# Designing a minibinder for ribosomal protein uL23

The target is large ribosomal subunit protein uL23 from Candidatus Shapirobacteria.

Target sequence: MTINPSNIILKPIYTEKSLEKQAIDKYYFWVNPKSNKDQIAAAFFAIFNIKPVSVNTSKIIGKIRTDWRTKKTITKPNQKKAIISVPKGKKIDSLIPNTK

Starting binder: PEFIEEGLEKFLKKLEKMMDRVEGSKNAEFYIELLNILYNNQFDRLDNYVDRLEREGKSEKEIERRVEKMFDMMNDALDELYDMIEKMMELED

In silico complex, binder last:
Amino acid sequence: MTINPSNIILKPIYTEKSLEKQAIDKYYFWVNPKSNKDQIAAAFFAIFNIKPVSVNTSKIIGKIRTDWRTKKTITKPNQKKAIISVPKGKKIDSLIPNTK
Amino acid sequence: PEFIEEGLEKFLKKLEKMMDRVEGSKNAEFYIELLNILYNNQFDRLDNYVDRLEREGKSEKEIERRVEKMFDMMNDALDELYDMIEKMMELED
Repeated sequence: MTINPSNIILKPIYTEKSLEKQAIDKYYFWVNPKSNKDQIAAAFFAIFNIKPVSVNTSKIIGKIRTDWRTKKTITKPNQKKAIISVPKGKKIDSLIPNTK
Repeated sequence: PEFIEEGLEKFLKKLEKMMDRVEGSKNAEFYIELLNILYNNQFDRLDNYVDRLEREGKSEKEIERRVEKMFDMMNDALDELYDMIEKMMELED
């Protein structure tokens, strides 16, 4: 299995709770389900120039389901979210001199 | 200026050595790409920082002083990423 670091951090998770957590220096991202914590931390640091204090992941296992209305089988893909804790007071882009 | 060339040369020599050291590892392609991502982002940050200082009207001498500090920070970032890479290389089977 080959993982490209540019494809580890996919997109931010935008919910009311995830935005509230940014105030306590925690950032939620959808990440490549095949990545591990060390890979996520290195990719985050390389991209955002902020070394994470910790990375916590939560895996969401895709399941096969039958839609009761159409009677068709639906396969949901595996997903993984990462909770990235940064040093106090540091923000993505606000602590880097260059964010254009 | 001479300090800009010196700082750039130091960074590039270190980066080249790190790429050579990871070349033989099981996941060399992954580590080389991490180093490339850092390289590109650090220089984008430097270029944008210089542009901002010029827009703010800072003198050439002040810009040179701040760029020197920026190169020190860039070298530290490279060291930090390499420490993370070494940890991952030690955990490979």

Every structure and binding effect described here is computed, not measured.

## Mutant 1: F30Y and R45Y

What happens when two residues on the binder's second helix become tyrosine?

Result: The pair is predicted to weaken binding greatly, and the starting design remains the incumbent. Binder Phe30 originally rests against target Ile3, Pro5, Ile8 and Gln39, and binder Arg45 against target Asn49. The mutant cannot be placed reliably. An added hydroxyl may suit the largely nonpolar patch at position 30 poorly, but either change could be responsible.

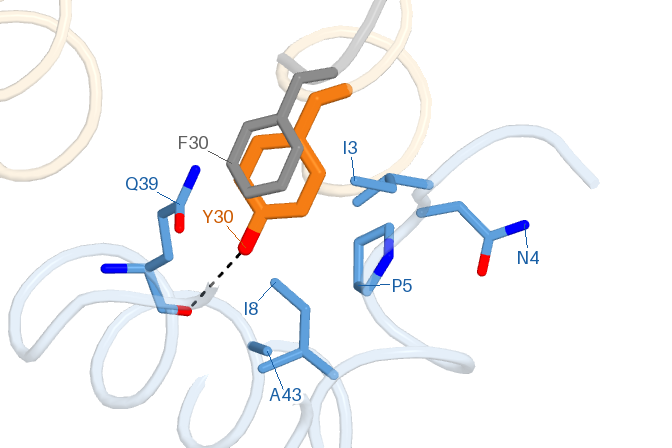
F30Y, with the old side chain in gray, the new one in orange, and target residues including Ile3, Pro5, Ile8 and Gln39 in blue. Each close-up shows one of several predicted models, with close polar atoms joined by dashes; only those that persist from model to model count as bonds in the text.

## Mutant 2: L34H and N48D

How do a histidine and an aspartate fare on the same helix?

Result: This mutant comes out far behind in the prediction, with no dependable binding position. In the incumbent, Leu34 meets target Pro5, Ala42 and Ala43, while Asn48 has no lasting contact. Polar histidine among nonpolar neighbours is the likelier problem, though neither change is tested alone.

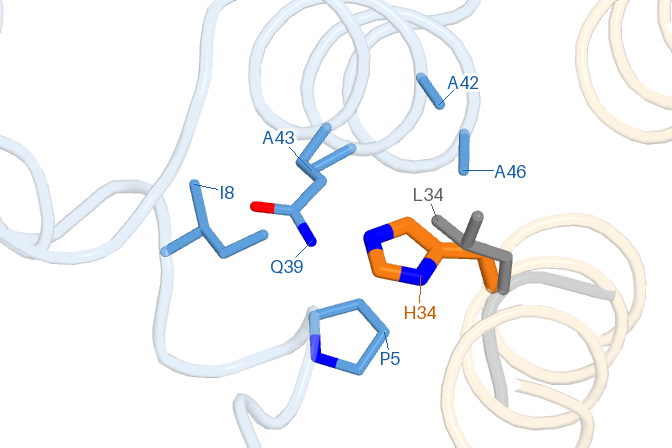
L34H, overlaid on the incumbent's pose, near target Pro5, Ala42 and Ala43.

## Mutant 3: I37F and Y49W

Is there room for larger aromatic side chains at binder positions 37 and 49?

Result: Binding is predicted to weaken sharply. Binder Ile37 sits among target Pro5, Ser6, Ala46 and Ile47, whereas binder Tyr49 has no regular partner on the target. The mutant's placement is uncertain. Phenylalanine may crowd that site, or tryptophan may disturb the binder itself.

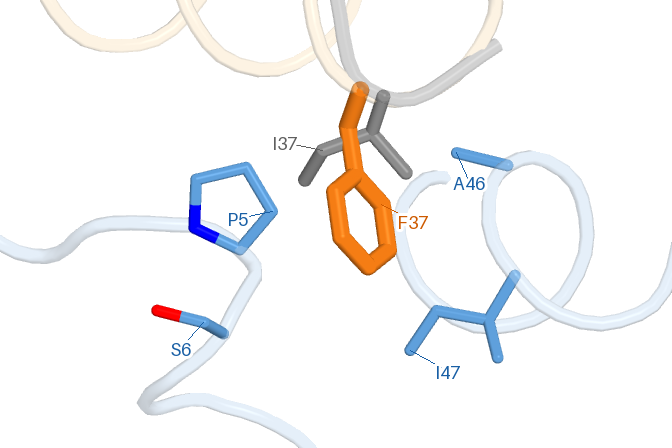
I37F beside target Pro5, Ser6, Ala46 and Ile47.

## Mutant 4: N48Y

What does a tyrosine do at position 48 of the second helix?

Result: Predicted binding is essentially unchanged, so the incumbent stays. Unlike the asparagine, Tyr48 reaches target Ile96. Binder Arg45 also gains packing and a backbone hydrogen bond with target Leu95, and binder Ala77 meets target Phe45. Extra contacts evidently do not guarantee a better prediction.

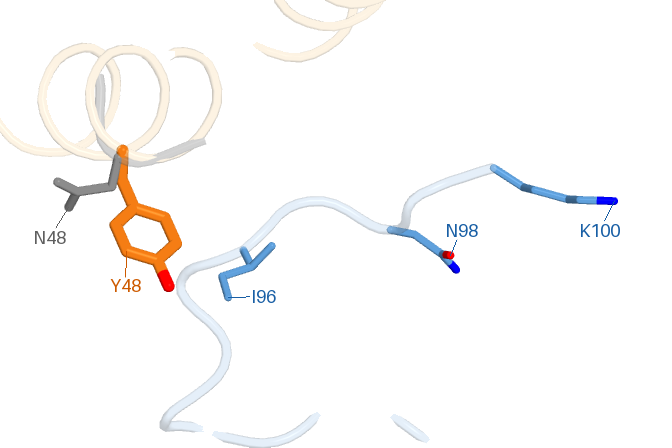
N48Y with target Ile96, Asn98 and Lys100.

## Mutant 5: M88G

Can the binder's third helix do without the side chain at position 88?

Result: The mutant falls far behind in the prediction and has no well-defined placement. Met88 lies against target Asp38 and Gln39. Glycine offers no side chain for that packing and tends to destabilize helices, and both effects may contribute.

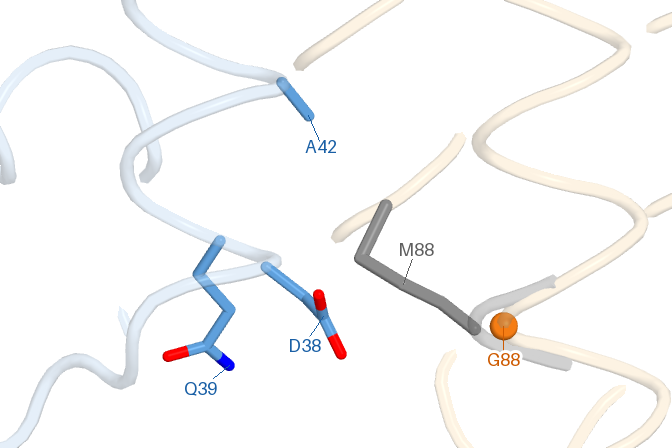
M88G near target Asp38, Gln39 and Ala42.

## Mutant 6: I37L

Does swapping isoleucine for its isomer matter at binder position 37?

Result: The change is predicted to strengthen binding, and this mutant becomes the incumbent. Leu37 keeps the same target partners: Pro5, Ser6, Ala46 and Ile47. Binder Ala77 gains contact with target Phe45, while binder Leu34 loses target Ala43 and binder Asn41 loses its hydrogen bond to the backbone of target Ile47. Leucine branches farther from the backbone and favors helices more, so it may fit better without adding bulk.

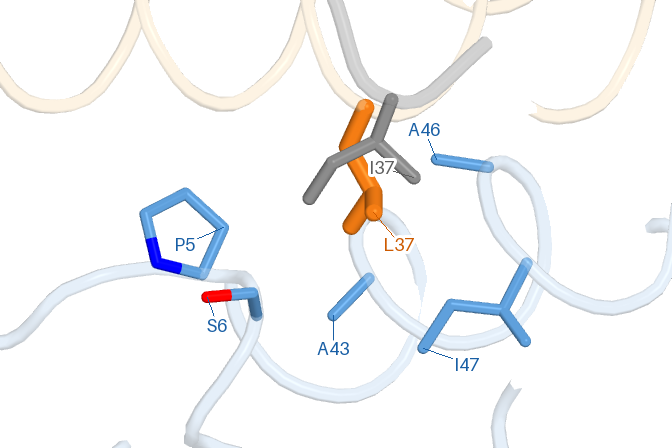
I37L among target Pro5, Ser6, Ala43, Ala46 and Ile47.

## Mutant 7: F30M

How does methionine compare with phenylalanine at binder position 30?

Result: A large weakening of binding is predicted. The Phe30 ring covers target Ile3, Pro5, Ile8 and Gln39, and with methionine no convincing complex emerges. Together with the earlier tyrosine mutant, this suggests that the patch prefers a flat, rigid and wholly nonpolar side chain.

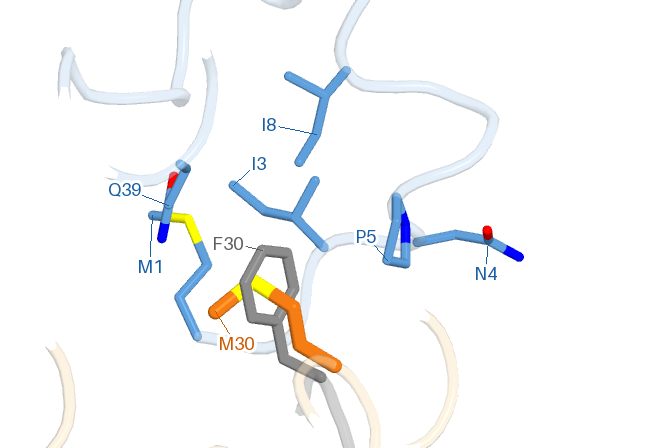
F30M near target Ile3, Pro5, Ile8 and Gln39.

## Mutant 8: E33S and R45W

What follows when two charged residues on the second helix become neutral?

Result: The pair comes out behind in the prediction. Binder Ser33 still touches target Pro5, as glutamate does. In the incumbent, Arg45 packs against target Asn49 and hydrogen-bonds to the backbone of target Ile47, but Trp45 lies against target Pro97 instead. Losing the arginine's contacts may be the cost, although serine's weaker preference for helices could also matter.

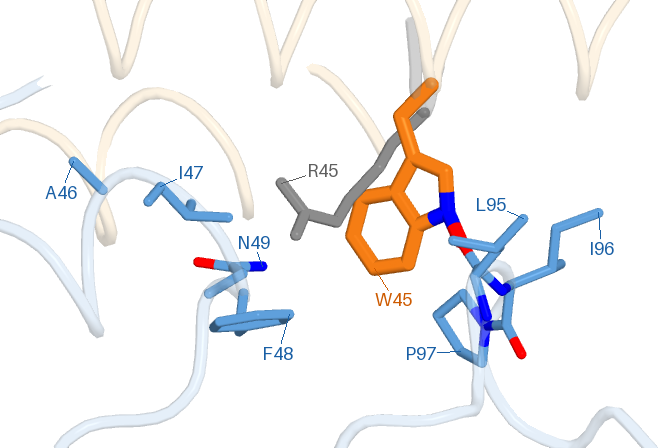
R45W with target residues including Ile47, Asn49 and Pro97.

## Mutant 9: L81K

What is the effect of lysine at position 81 of the third helix?

Result: Binding is predicted to be much weaker, and the mutant finds no reliable position on the target. Binder Leu81 normally nestles against target Ala42 and Phe45. Neither can compensate a buried charge, so this spot probably needs a nonpolar side chain.

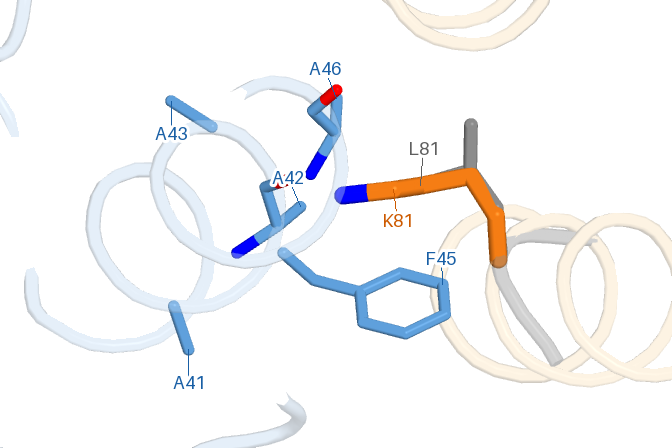
L81K, overlaid on the incumbent's pose, near target Ala42, Phe45 and Ala46.

## Mutant 10: L38I and R45T

How does the second helix respond to isoleucine and threonine?

Result: The prediction puts this mutant far behind, with its placement unresolved. The incumbent's Leu38 touches target Ala46, and its Arg45 reaches target Ile47 and Asn49. Both replacements branch close to the backbone, which may strain the helix, and threonine is much shorter than arginine. Their effects cannot be separated here.

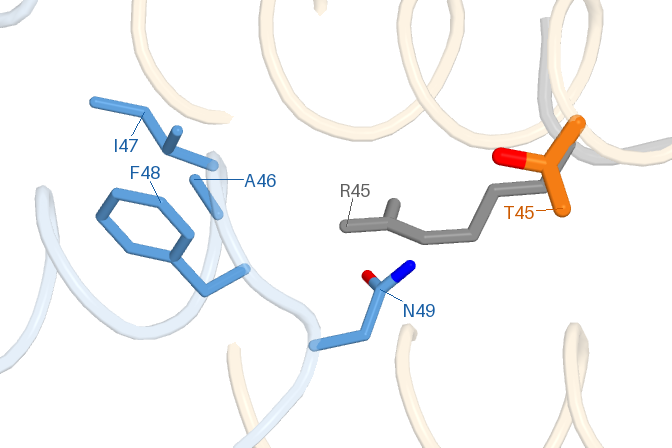
R45T near target Ala46, Ile47, Phe48 and Asn49.

## Mutant 11: E33Y and M88F

What if the second and third helices each receive an aromatic ring?

Result: These changes are predicted to weaken binding severely. Binder Glu33 borders target Pro5, and binder Met88 lies along target Asp38 and Gln39, but no trustworthy arrangement is found for their replacements. Rigid rings may fit less readily than flexible chains, though the loss cannot be assigned to either one.

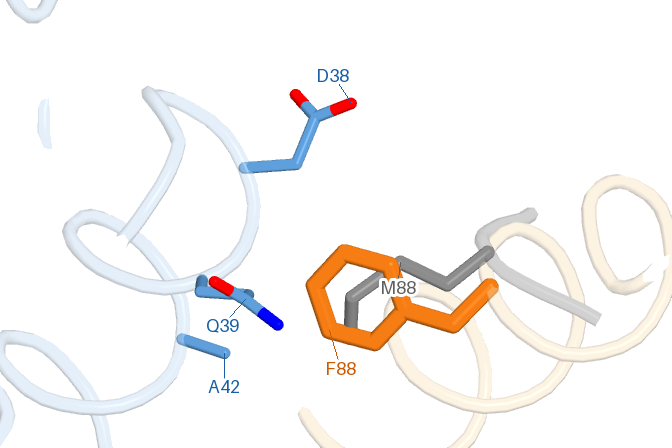
M88F beside target Asp38, Gln39 and Ala42.

## Mutant 12: M19K

What does lysine do at position 19, on the binder's first helix?

Result: The mutant comes out ahead in the prediction and becomes the incumbent, carrying I37L with it. Neither methionine nor lysine makes sustained contact with the target, so the contacts do not explain the gain. An indirect effect on the binder's fold or surface charge is possible.

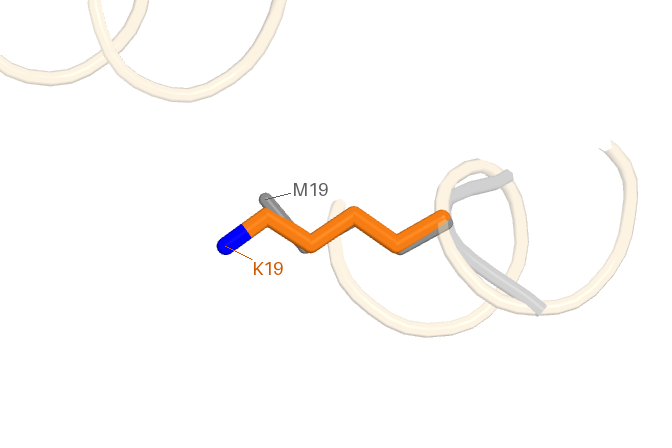
M19K, with no target residue close enough to be drawn.

## Mutant 13: N41E and A77L

How does an acid on the second helix combine with leucine on the third?

Result: Together they are predicted to weaken binding considerably. Binder Asn41 rests on target Ile47, whereas Glu41 only grazes target Ala46, Ile47 and Pro97. Binder Leu77 keeps alanine's contact with target Phe45 and adds target Asn49. Meanwhile, binder Arg45 loses target Asn49 and binder Leu81 loses target Ala42. The larger leucine may displace its neighbours, or the new charge may sit poorly on a nonpolar surface.

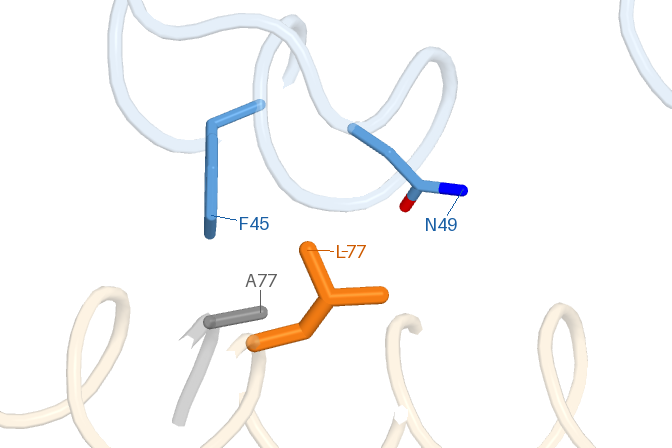
A77L against target Phe45 and Asn49.

## Mutant 14: R45Y and L81P

What comes of tyrosine at binder position 45 and proline at 81?

Result: This pair lands far behind in the prediction, without a credible docked structure. The incumbent's Arg45 contacts target Asn49, and its Leu81 contacts target Ala42 and Phe45. Proline probably disrupts both the third helix and this nonpolar packing. However, R45Y also appears in Mutant 1 and may share responsibility.

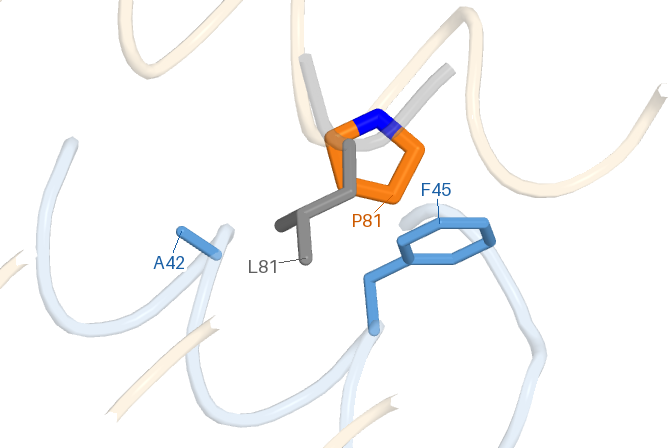
L81P, overlaid on the incumbent's pose, near target Ala42 and Phe45.

## Mutant 15: E29L

What happens when glutamate gives way to leucine at position 29 of the second helix?

Result: Predicted binding weakens greatly, and the mutant's position becomes uncertain. Binder Glu29 only brushes target Thr2, a contact too faint to explain the loss. Its charge may support the binder's fold, or an exposed leucine may encourage competing arrangements.

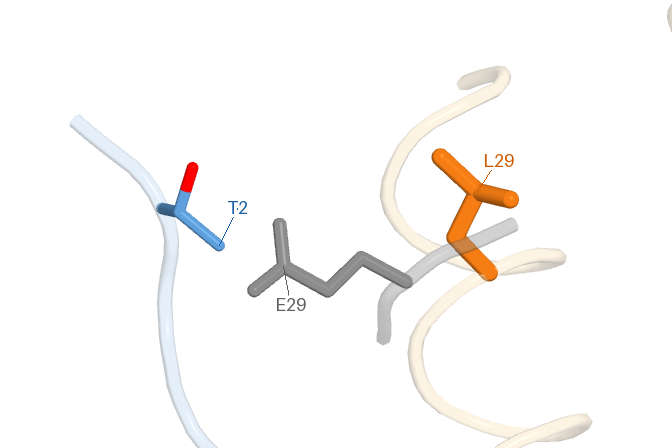
E29L, overlaid on the incumbent's pose, beside target Thr2.

## Mutant 16: N40R and L91K

How do added positive charges on the second and third helices fare?

Result: The pair is predicted to strengthen binding, and both changes enter the incumbent. Binder Asn40 has no persistent target contact, and Arg40 just skims target Ser6. Binder Leu91 scarcely reaches target Asp38, but Lys91 forms a salt bridge with it. That charge pairing is a plausible source of the gain, although neither change is tested alone.

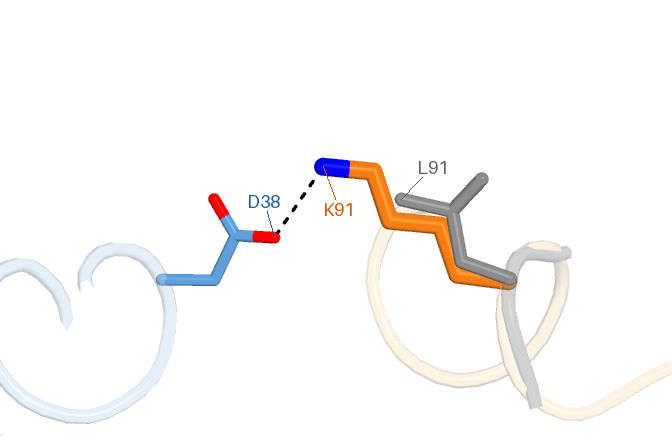
L91K beside target Asp38.

## What this target wants from a binder

The best design combines M19K, I37L, N40R and L91K. It comes out far ahead of the starting design in the prediction, with a confidently modelled interface.

Final binder: PEFIEEGLEKFLKKLEKMKDRVEGSKNAEFYIELLNLLYRNQFDRLDNYVDRLEREGKSEKEIERRVEKMFDMMNDALDELYDMIEKMMEKED

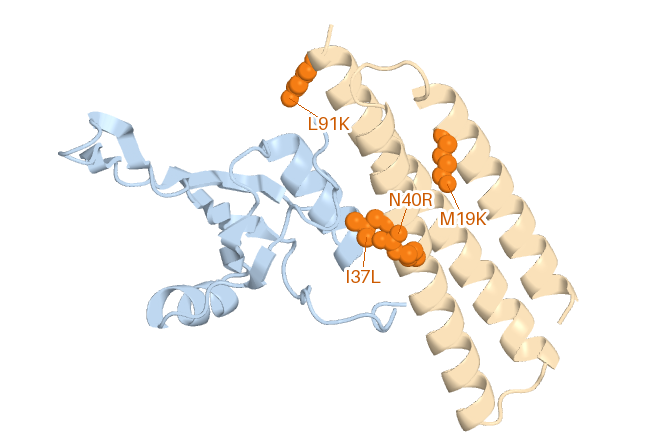
The whole final complex, with the target in pale blue, the binder in pale orange and side chains that differ from the start as orange spheres.

The predictions favor a nonpolar core supplied by the binder's second and third helices. On the second, they favor the Phe30 ring over target Ile3, Pro5 and Ile8, and Leu37 between target Pro5 and Ile47, with Leu34 and Leu38 meeting target alanines. On the third, Leu81 and Met84 cover target Ala42 and Phe45, small Ala77 adjoins that same Phe45, and flexible Met88 lies along target Asp38 and Gln39.

Around this core, the favored design places polar partners. Binder Gln42 and Arg45 meet target Asn49, while binder Glu80 and Lys91 form salt bridges with target Lys51 and Asp38, respectively. The predictions also prefer lysine at binder position 19 and glutamate at 29, for reasons the contacts leave open.

The clearest things to avoid are methionine at binder position 30, lysine at 81, glycine at 88 and leucine at 29. Paired changes also suggest caution about replacing Arg45, making Leu34 polar or enlarging positions 37, 77 and 88. Overall, the predictions favor well-fitting nonpolar side chains in the center and complementary charges at the edge.